The target is a ribosomal subunit interface protein from the Parcubacteria group, possibly just one domain of it.

Target sequence: MRITIRQRNFTITPAFRAYMEQKIVRPAERLLASSRDEDLPLFDIEVERTTRHHRKGQVYRVEVNMTIGKKLIRAEATDEDPRSACDLLEEELKREIRSFKTKSRTLVKRGGRKAKSMTRDGGL

Its site combines helical residues (P14, A15, A18, Y19, Q22, K23, P82, R83 and S84) with loop residues T13, E80 and D81. The binder is a 64-residue minibinder that meets it with helices 1 and 3.

Starting binder: SSEEDYLKRELSYPLQDQMYVALKANEGDAAKKRAVYNFFIELAKKNGLEKYYDEFKIVYEAFQ

Predicted structure:
Amino acid sequence: MRITIRQRNFTITPAFRAYMEQKIVRPAERLLASSRDEDLPLFDIEVERTTRHHRKGQVYRVEVNMTIGKKLIRAEATDEDPRSACDLLEEELKREIRSFKTKSRTLVKRGGRKAKSMTRDGGL
Amino acid sequence: SSEEDYLKRELSYPLQDQMYVALKANEGDAAKKRAVYNFFIELAKKNGLEKYYDEFKIVYEAFQ
């Protein structure tokens, strides 16, 4: 199974599941599709509503643990709204994937030259 | 403003769920899926939910 989704104190509806897959899984797959790596990413996503004041302080945490080969990439975000938390998580995960790709390319190139340039986490 | 945004967002969720069900029922028929999407976008507009159009679009795109 490529995608595992868990919920805590929160009911995931089919529309919300579709939203999460479109915001978290698909963009990550697109960023990784240019790789010659044969390993497919595996996604473990958790959605949690933390206990707060029942009218005002609902906080949703969305966490992803993406495994590709031996590498684990983890990101999380929180918001008062679960779809907004997914939007924030998308941006954080993209940043982590780009950082991962930059480090991988730098390591491959070190055999022929010294890695003197700083590798930076990229935003979109 | 903050309370209005919360109430509008809470209204948008049942509409997104209803759209999903209608899209699922018409999977395999692109023209009907488009008509469902257009209907729910217009319904969202009538309810002052323009801020949430992108969320409706994201759910629709899951059926591409």

All structures and outcomes here are computed, not measured, and real binding may differ. Each step makes substitutions in the template, the best binder so far.

## Step 1: Y20M and I58L

Binder Y20 rests on target P14, A15 and A18, and binder I58 on target Y19, Q22 and K23. What is the expected binding outcome of Y20M with I58L?

Probably much weaker binding. No reliable pose emerges. Both side chains stay hydrophobic, so shape may matter at one or both positions.

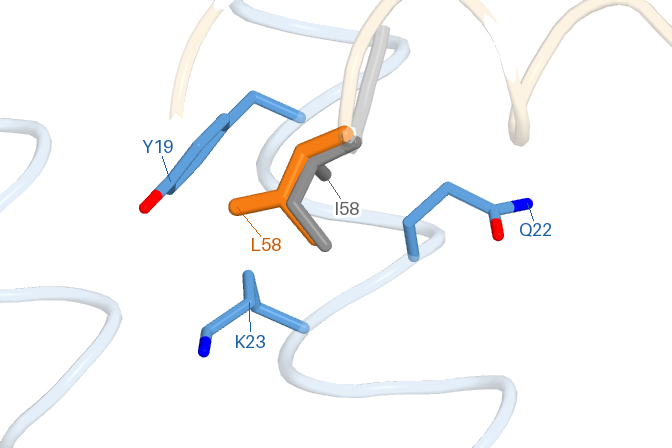
I58L overlaid on the template's pose near target Y19, Q22 and K23, with the old side chain gray, the new orange and target residues blue. Dashes in these pictures mark polar contacts in a single prediction; some don't hold up in repeat predictions, and the text doesn't count them.

## Step 2: Y20M and E55Q

Binder Y20 covers target P14, A15 and A18, while binder E55 lies against target Y19 and R83, near the like-charged D81. How does predicted binding shift, if at all, with Y20M and E55Q?

It shifts far downward. Q55 hydrogen-bonds to target D81, but M20 misses target A18, and binder R9 trades its D81 salt bridge for a hydrogen bond to the target's E80 backbone. Neither substitution can be singled out.

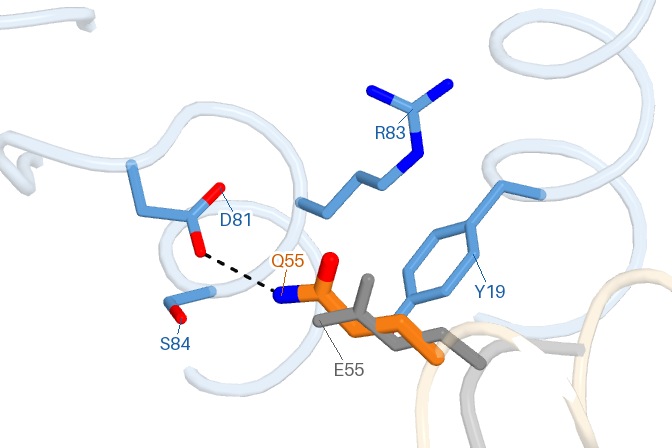
E55Q with target Y19, D81, R83 and S84.

## Step 3: E55L

Binder E55 sits between target Y19, R83 and D81. How should E55L rank against the template in predicted binding?

Far below it, with no dependable pose. Leucine removes the repulsion but cannot hydrogen-bond, which probably suits these charged neighbors poorly.

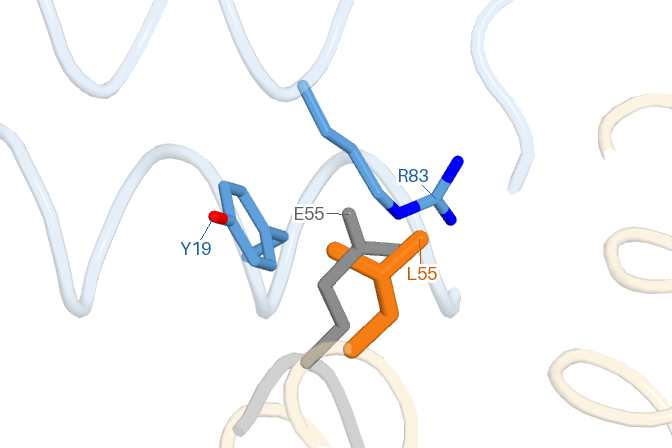
E55L with target Y19 and R83.

## Step 4: E10Q and I58V

Binder E10, in helix 1, has no lasting target contact, and binder I58 touches target Y19, Q22 and K23. With E10Q and I58V, does predicted binding drop?

No, it climbs, and both substitutions enter the template. V58 keeps the same partners, Q10 grazes target D81, and binder R9 gains a hydrogen bond to target S84. Valine may fit more comfortably, or losing a negative charge near D81 may help.

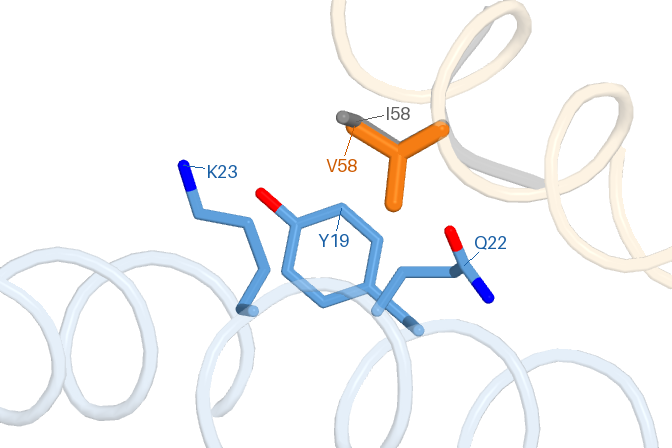
I58V with target Y19, Q22 and K23.

## Step 5: A62W

Binder A62, in helix 3, touches target Q22. Is A62W expected to bind less or more avidly than the template?

Less avidly. W62 reaches target A18, E21, Q22 and R26, hydrogen-bonding to E21 and, through backbone, to R26. These added contacts do not explain the decline, though the ring may be awkward to accommodate.

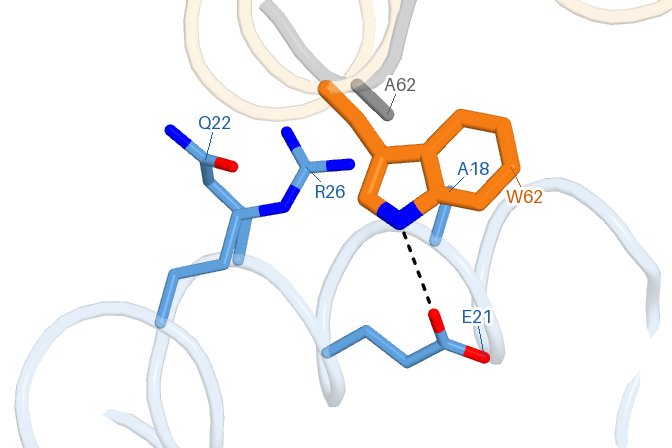
A62W with target A18, E21, Q22 and R26.

## Step 6: D17T

Binder D17, in helix 1, lies against target T13 and hydrogen-bonds to it. What binding outcome is expected of D17T?

Probably greatly diminished binding. The model cannot place the binder reliably. Threonine is neutral and branches near the backbone, so it likely cannot reproduce aspartate's hydrogen bonding.

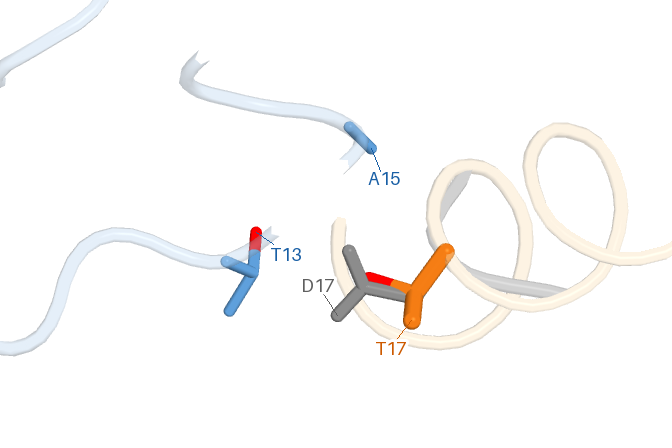
D17T overlaid on the template's pose near target T13 and A15.

## Step 7: D17E and Q18K

Binder D17 bonds to target T13, while binder Q18 has no steady partner on the target. Which way does modelled binding shift with D17E and Q18K?

Sharply downward, leaving the pose uncertain. Glutamate keeps the charge but may overshoot T13, although the lysine could also contribute.

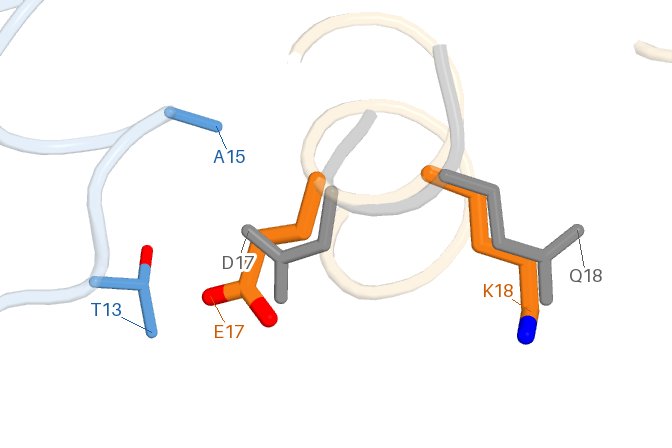
D17E and Q18K overlaid on the template's pose near target T13 and A15.

## Step 8: D17N and Y20Q

Binder D17 and Y20 together cover target T13, P14, A15 and A18. Where should D17N with Y20Q rank in predicted binding?

Far below the template, without a trustworthy pose. Asparagine keeps aspartate's size but loses its charge, and glutamine brings an amide to a nonpolar patch. Either could be costly.

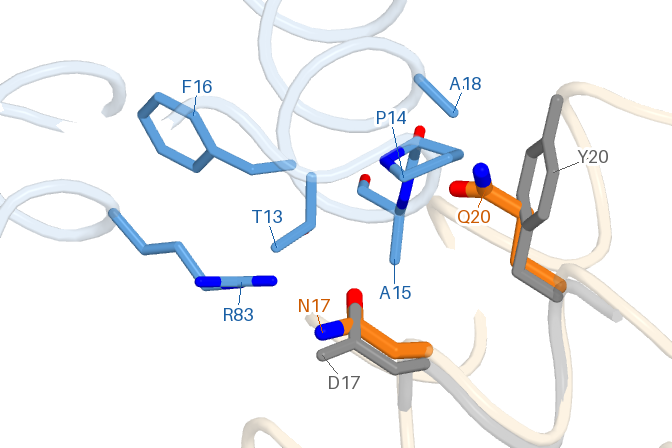
D17N and Y20Q overlaid on the template's pose near target T13, P14, A15, F16, A18 and R83.

## Step 9: Y20H and A62L

Binder Y20 leans on target P14, A15 and A18, and binder A62 on target Q22. Does expected binding drop with Y20H and A62L?

Yes, steeply, and no convincing pose remains. Histidine may be too polar here, and leucine, like tryptophan before it, may be too bulky at 62.

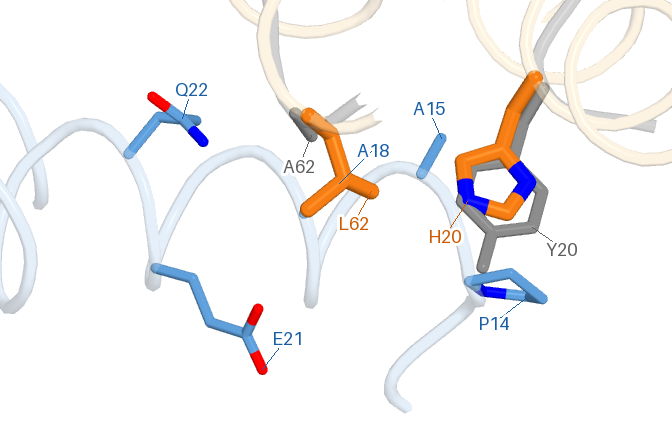
Y20H and A62L with target P14, A15, A18, E21 and Q22.

## Step 10: Y20V and N38E

Binder Y20 contacts target P14, A15 and A18, whereas binder N38, in helix 2, has no regular target contact. With Y20V and N38E, is the binder predicted to bind less or more avidly?

More avidly, so both are carried forward. V20 touches target P14 and A15, and E38 stays off the interface. Binder D17 now meets target A15 and hydrogen-bonds to its backbone. Binder E55 gains a salt bridge to target R83, though binder Q16 stops packing there. The smaller valine may let helix 1 settle closer, but its effect is not isolated.

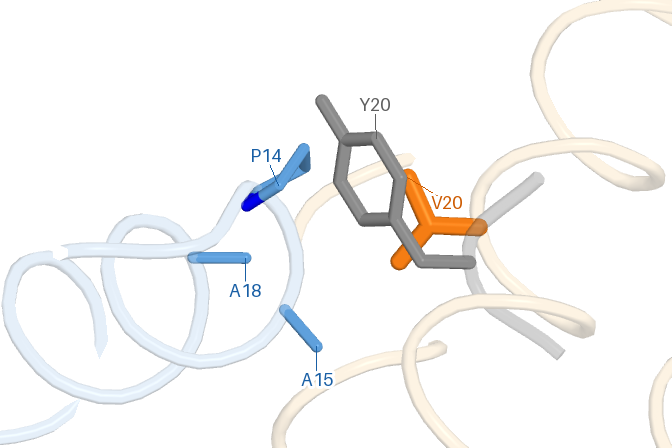
Y20V with target P14, A15 and A18.

## Step 11: V20I and V58I

Binder V20 sits on target P14 and A15, and binder V58 on target Y19, Q22 and K23. What is the expected outcome of V20I with V58I?

Probably far weaker binding. I20 keeps its partners, but I58 loses target K23. Binder D17 loses its hydrogen bond to target T13 and its packing on A15, and binder R9 no longer packs on target D81. An extra carbon at one or both positions may unseat the helices.

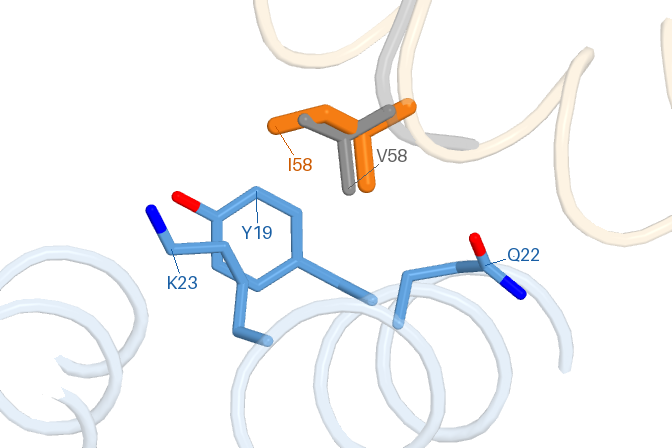
V58I with target Y19, Q22 and K23.

## Step 12: E55Q

Binder E55 touches target Y19 and forms a salt bridge with R83, still close to D81. How does predicted binding shift with E55Q alone?

It shifts upward, and Q55 joins the template. Glutamine keeps the packing and hydrogen-bonds to target D81. Binder Y13 gains target P82, and binder Q16 packs on target R83 again. Replacing repulsion with a hydrogen bond apparently outweighs the salt bridges lost by binder positions 55 and 9. This casts suspicion on Y20M in step 2, though that template differed.

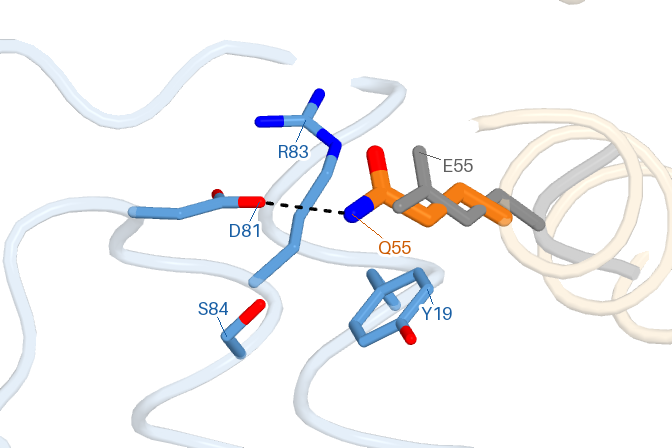
E55Q with target Y19, D81, R83 and S84.

## Step 13: Q16W and V58L

Binder Q16 packs and hydrogen-bonds with target R83, and binder V58 meets target Y19, Q22 and K23. How should Q16W with V58L rank in modelled binding?

Far below the template, with no settled pose. Tryptophan lacks the amide oxygen that can accept a bond from arginine, and either larger side chain may crowd the interface.

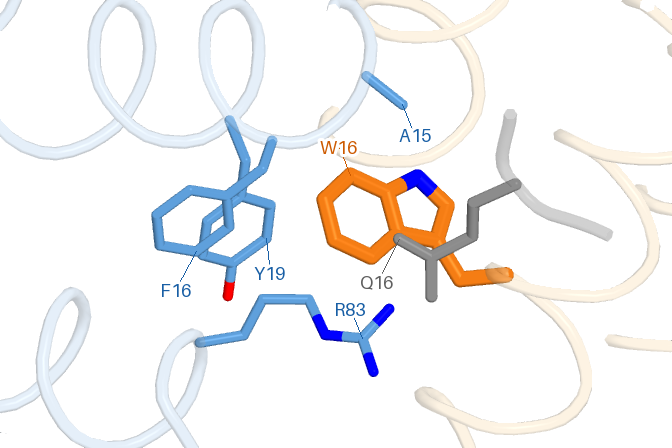
Q16W with target A15, F16, Y19 and R83.

## Step 14: Y13S and Q16H

Binder Y13 hydrogen-bonds to target D81 and lies on P82 and R83, which binder Q16 also holds. Does predicted binding drop with Y13S and Q16H?

Yes, heavily, and the binder's placement becomes unclear. Serine is probably too short to replace tyrosine, and histidine may not match glutamine's bonding geometry.

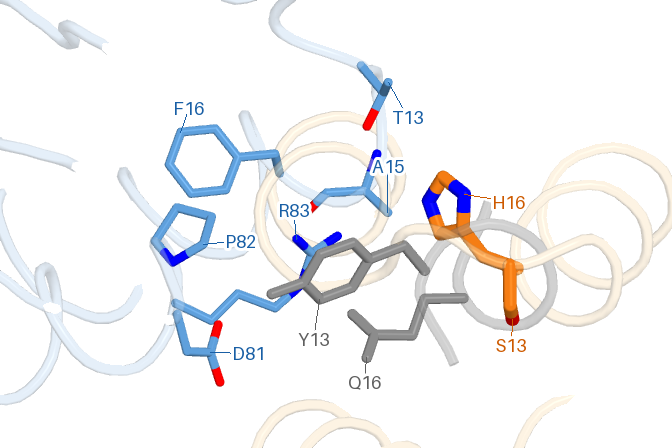
Y13S and Q16H overlaid on the template's pose near target T13, A15, F16, D81, P82 and R83.

## Step 15: Q16W and V58R

Binder Q16 engages target R83, and binder V58 adjoins target Y19, Q22 and K23. Is Q16W with V58R expected to bind less or more avidly?

Much less avidly, with no credible pose. Arginine brings bulk and positive charge toward target K23, but Q16W might account for the loss by itself.

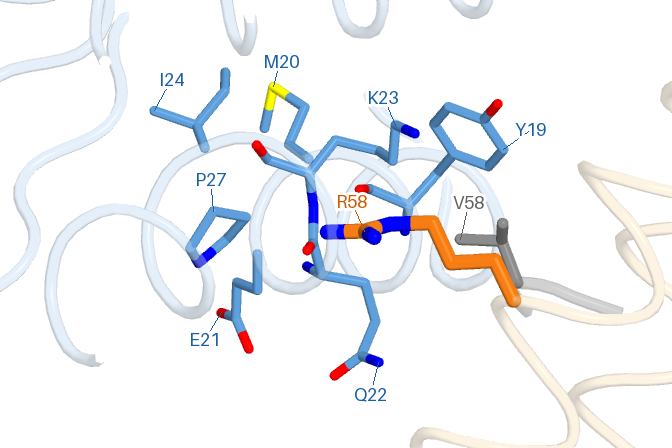
V58R overlaid on the template's pose near target Y19, M20, E21, Q22, K23, I24 and P27.

## Step 16: V58L and E61Q

Binder V58 nestles against target Y19, Q22 and K23, while binder E61 only brushes Q22. What binding outcome is expected of V58L with E61Q?

Probably much diminished binding. Both positions keep their partners, and binder R9 regains its salt bridge to target D81. However, binder Q55 loses its bond to D81, and binder Y13 and Q16 lose packing on target P82 and R83, respectively. Leucine may tilt the binder, though E61Q is not excluded.

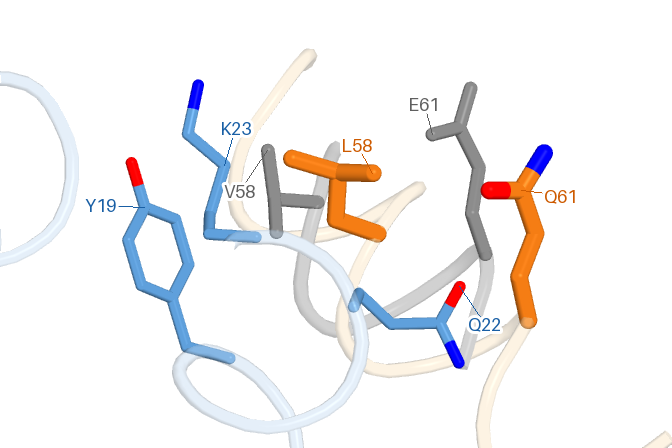
V58L and E61Q with target Y19, Q22 and K23.

## Step 17: E3W and R9N

Binder E3 makes no consistent target contact, and binder R9 rests on target D81. How does predicted binding shift with E3W and R9N?

It shifts downward. W3 stays off the interface, and N9 still touches D81. The contacts offer no clear explanation, but losing positive charge near target E80 and D81 may matter.

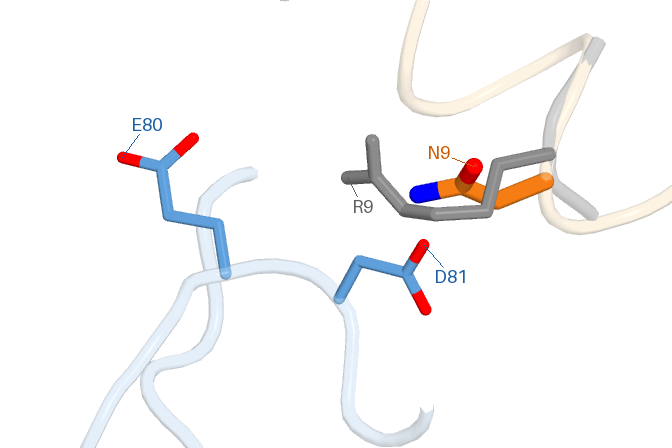
R9N with target E80 and D81.

## What the target wants

The best design comes from step 12 and carries E10Q, Y20V, N38E, E55Q and I58V. It has a confidently modelled interface and is predicted to bind far better than the start.

Final binder: SSEEDYLKRQLSYPLQDQMVVALKANEGDAAKKRAVYEFFIELAKKNGLEKYYDQFKVVYEAFQ

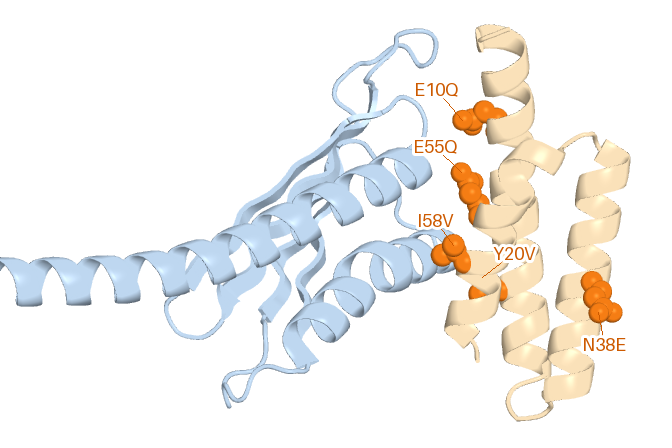
The final complex, with the target pale blue, the binder pale orange and side chains that differ from the start as orange spheres.

The predictions favor a polar network around target D81 and R83: binder Y13 and Q55 hydrogen-bond to D81, binder Q16 bonds to R83, and binder R9 lies alongside D81. At binder position 17 they favor aspartate, which bonds to target T13 and the A15 backbone.

Along the target helix from P14 to K23, they favor small nonpolar side chains: valine at binder positions 20 and 58 and alanine at 62, with binder V59 and F63 completing the packing. The evidence for the valines comes only from paired substitutions.

The predictions argue against replacing binder D17, placing leucine or a negative charge at 55, and adding bulk at 16, 20, 58 or 62, even where a larger side chain would touch more of the target.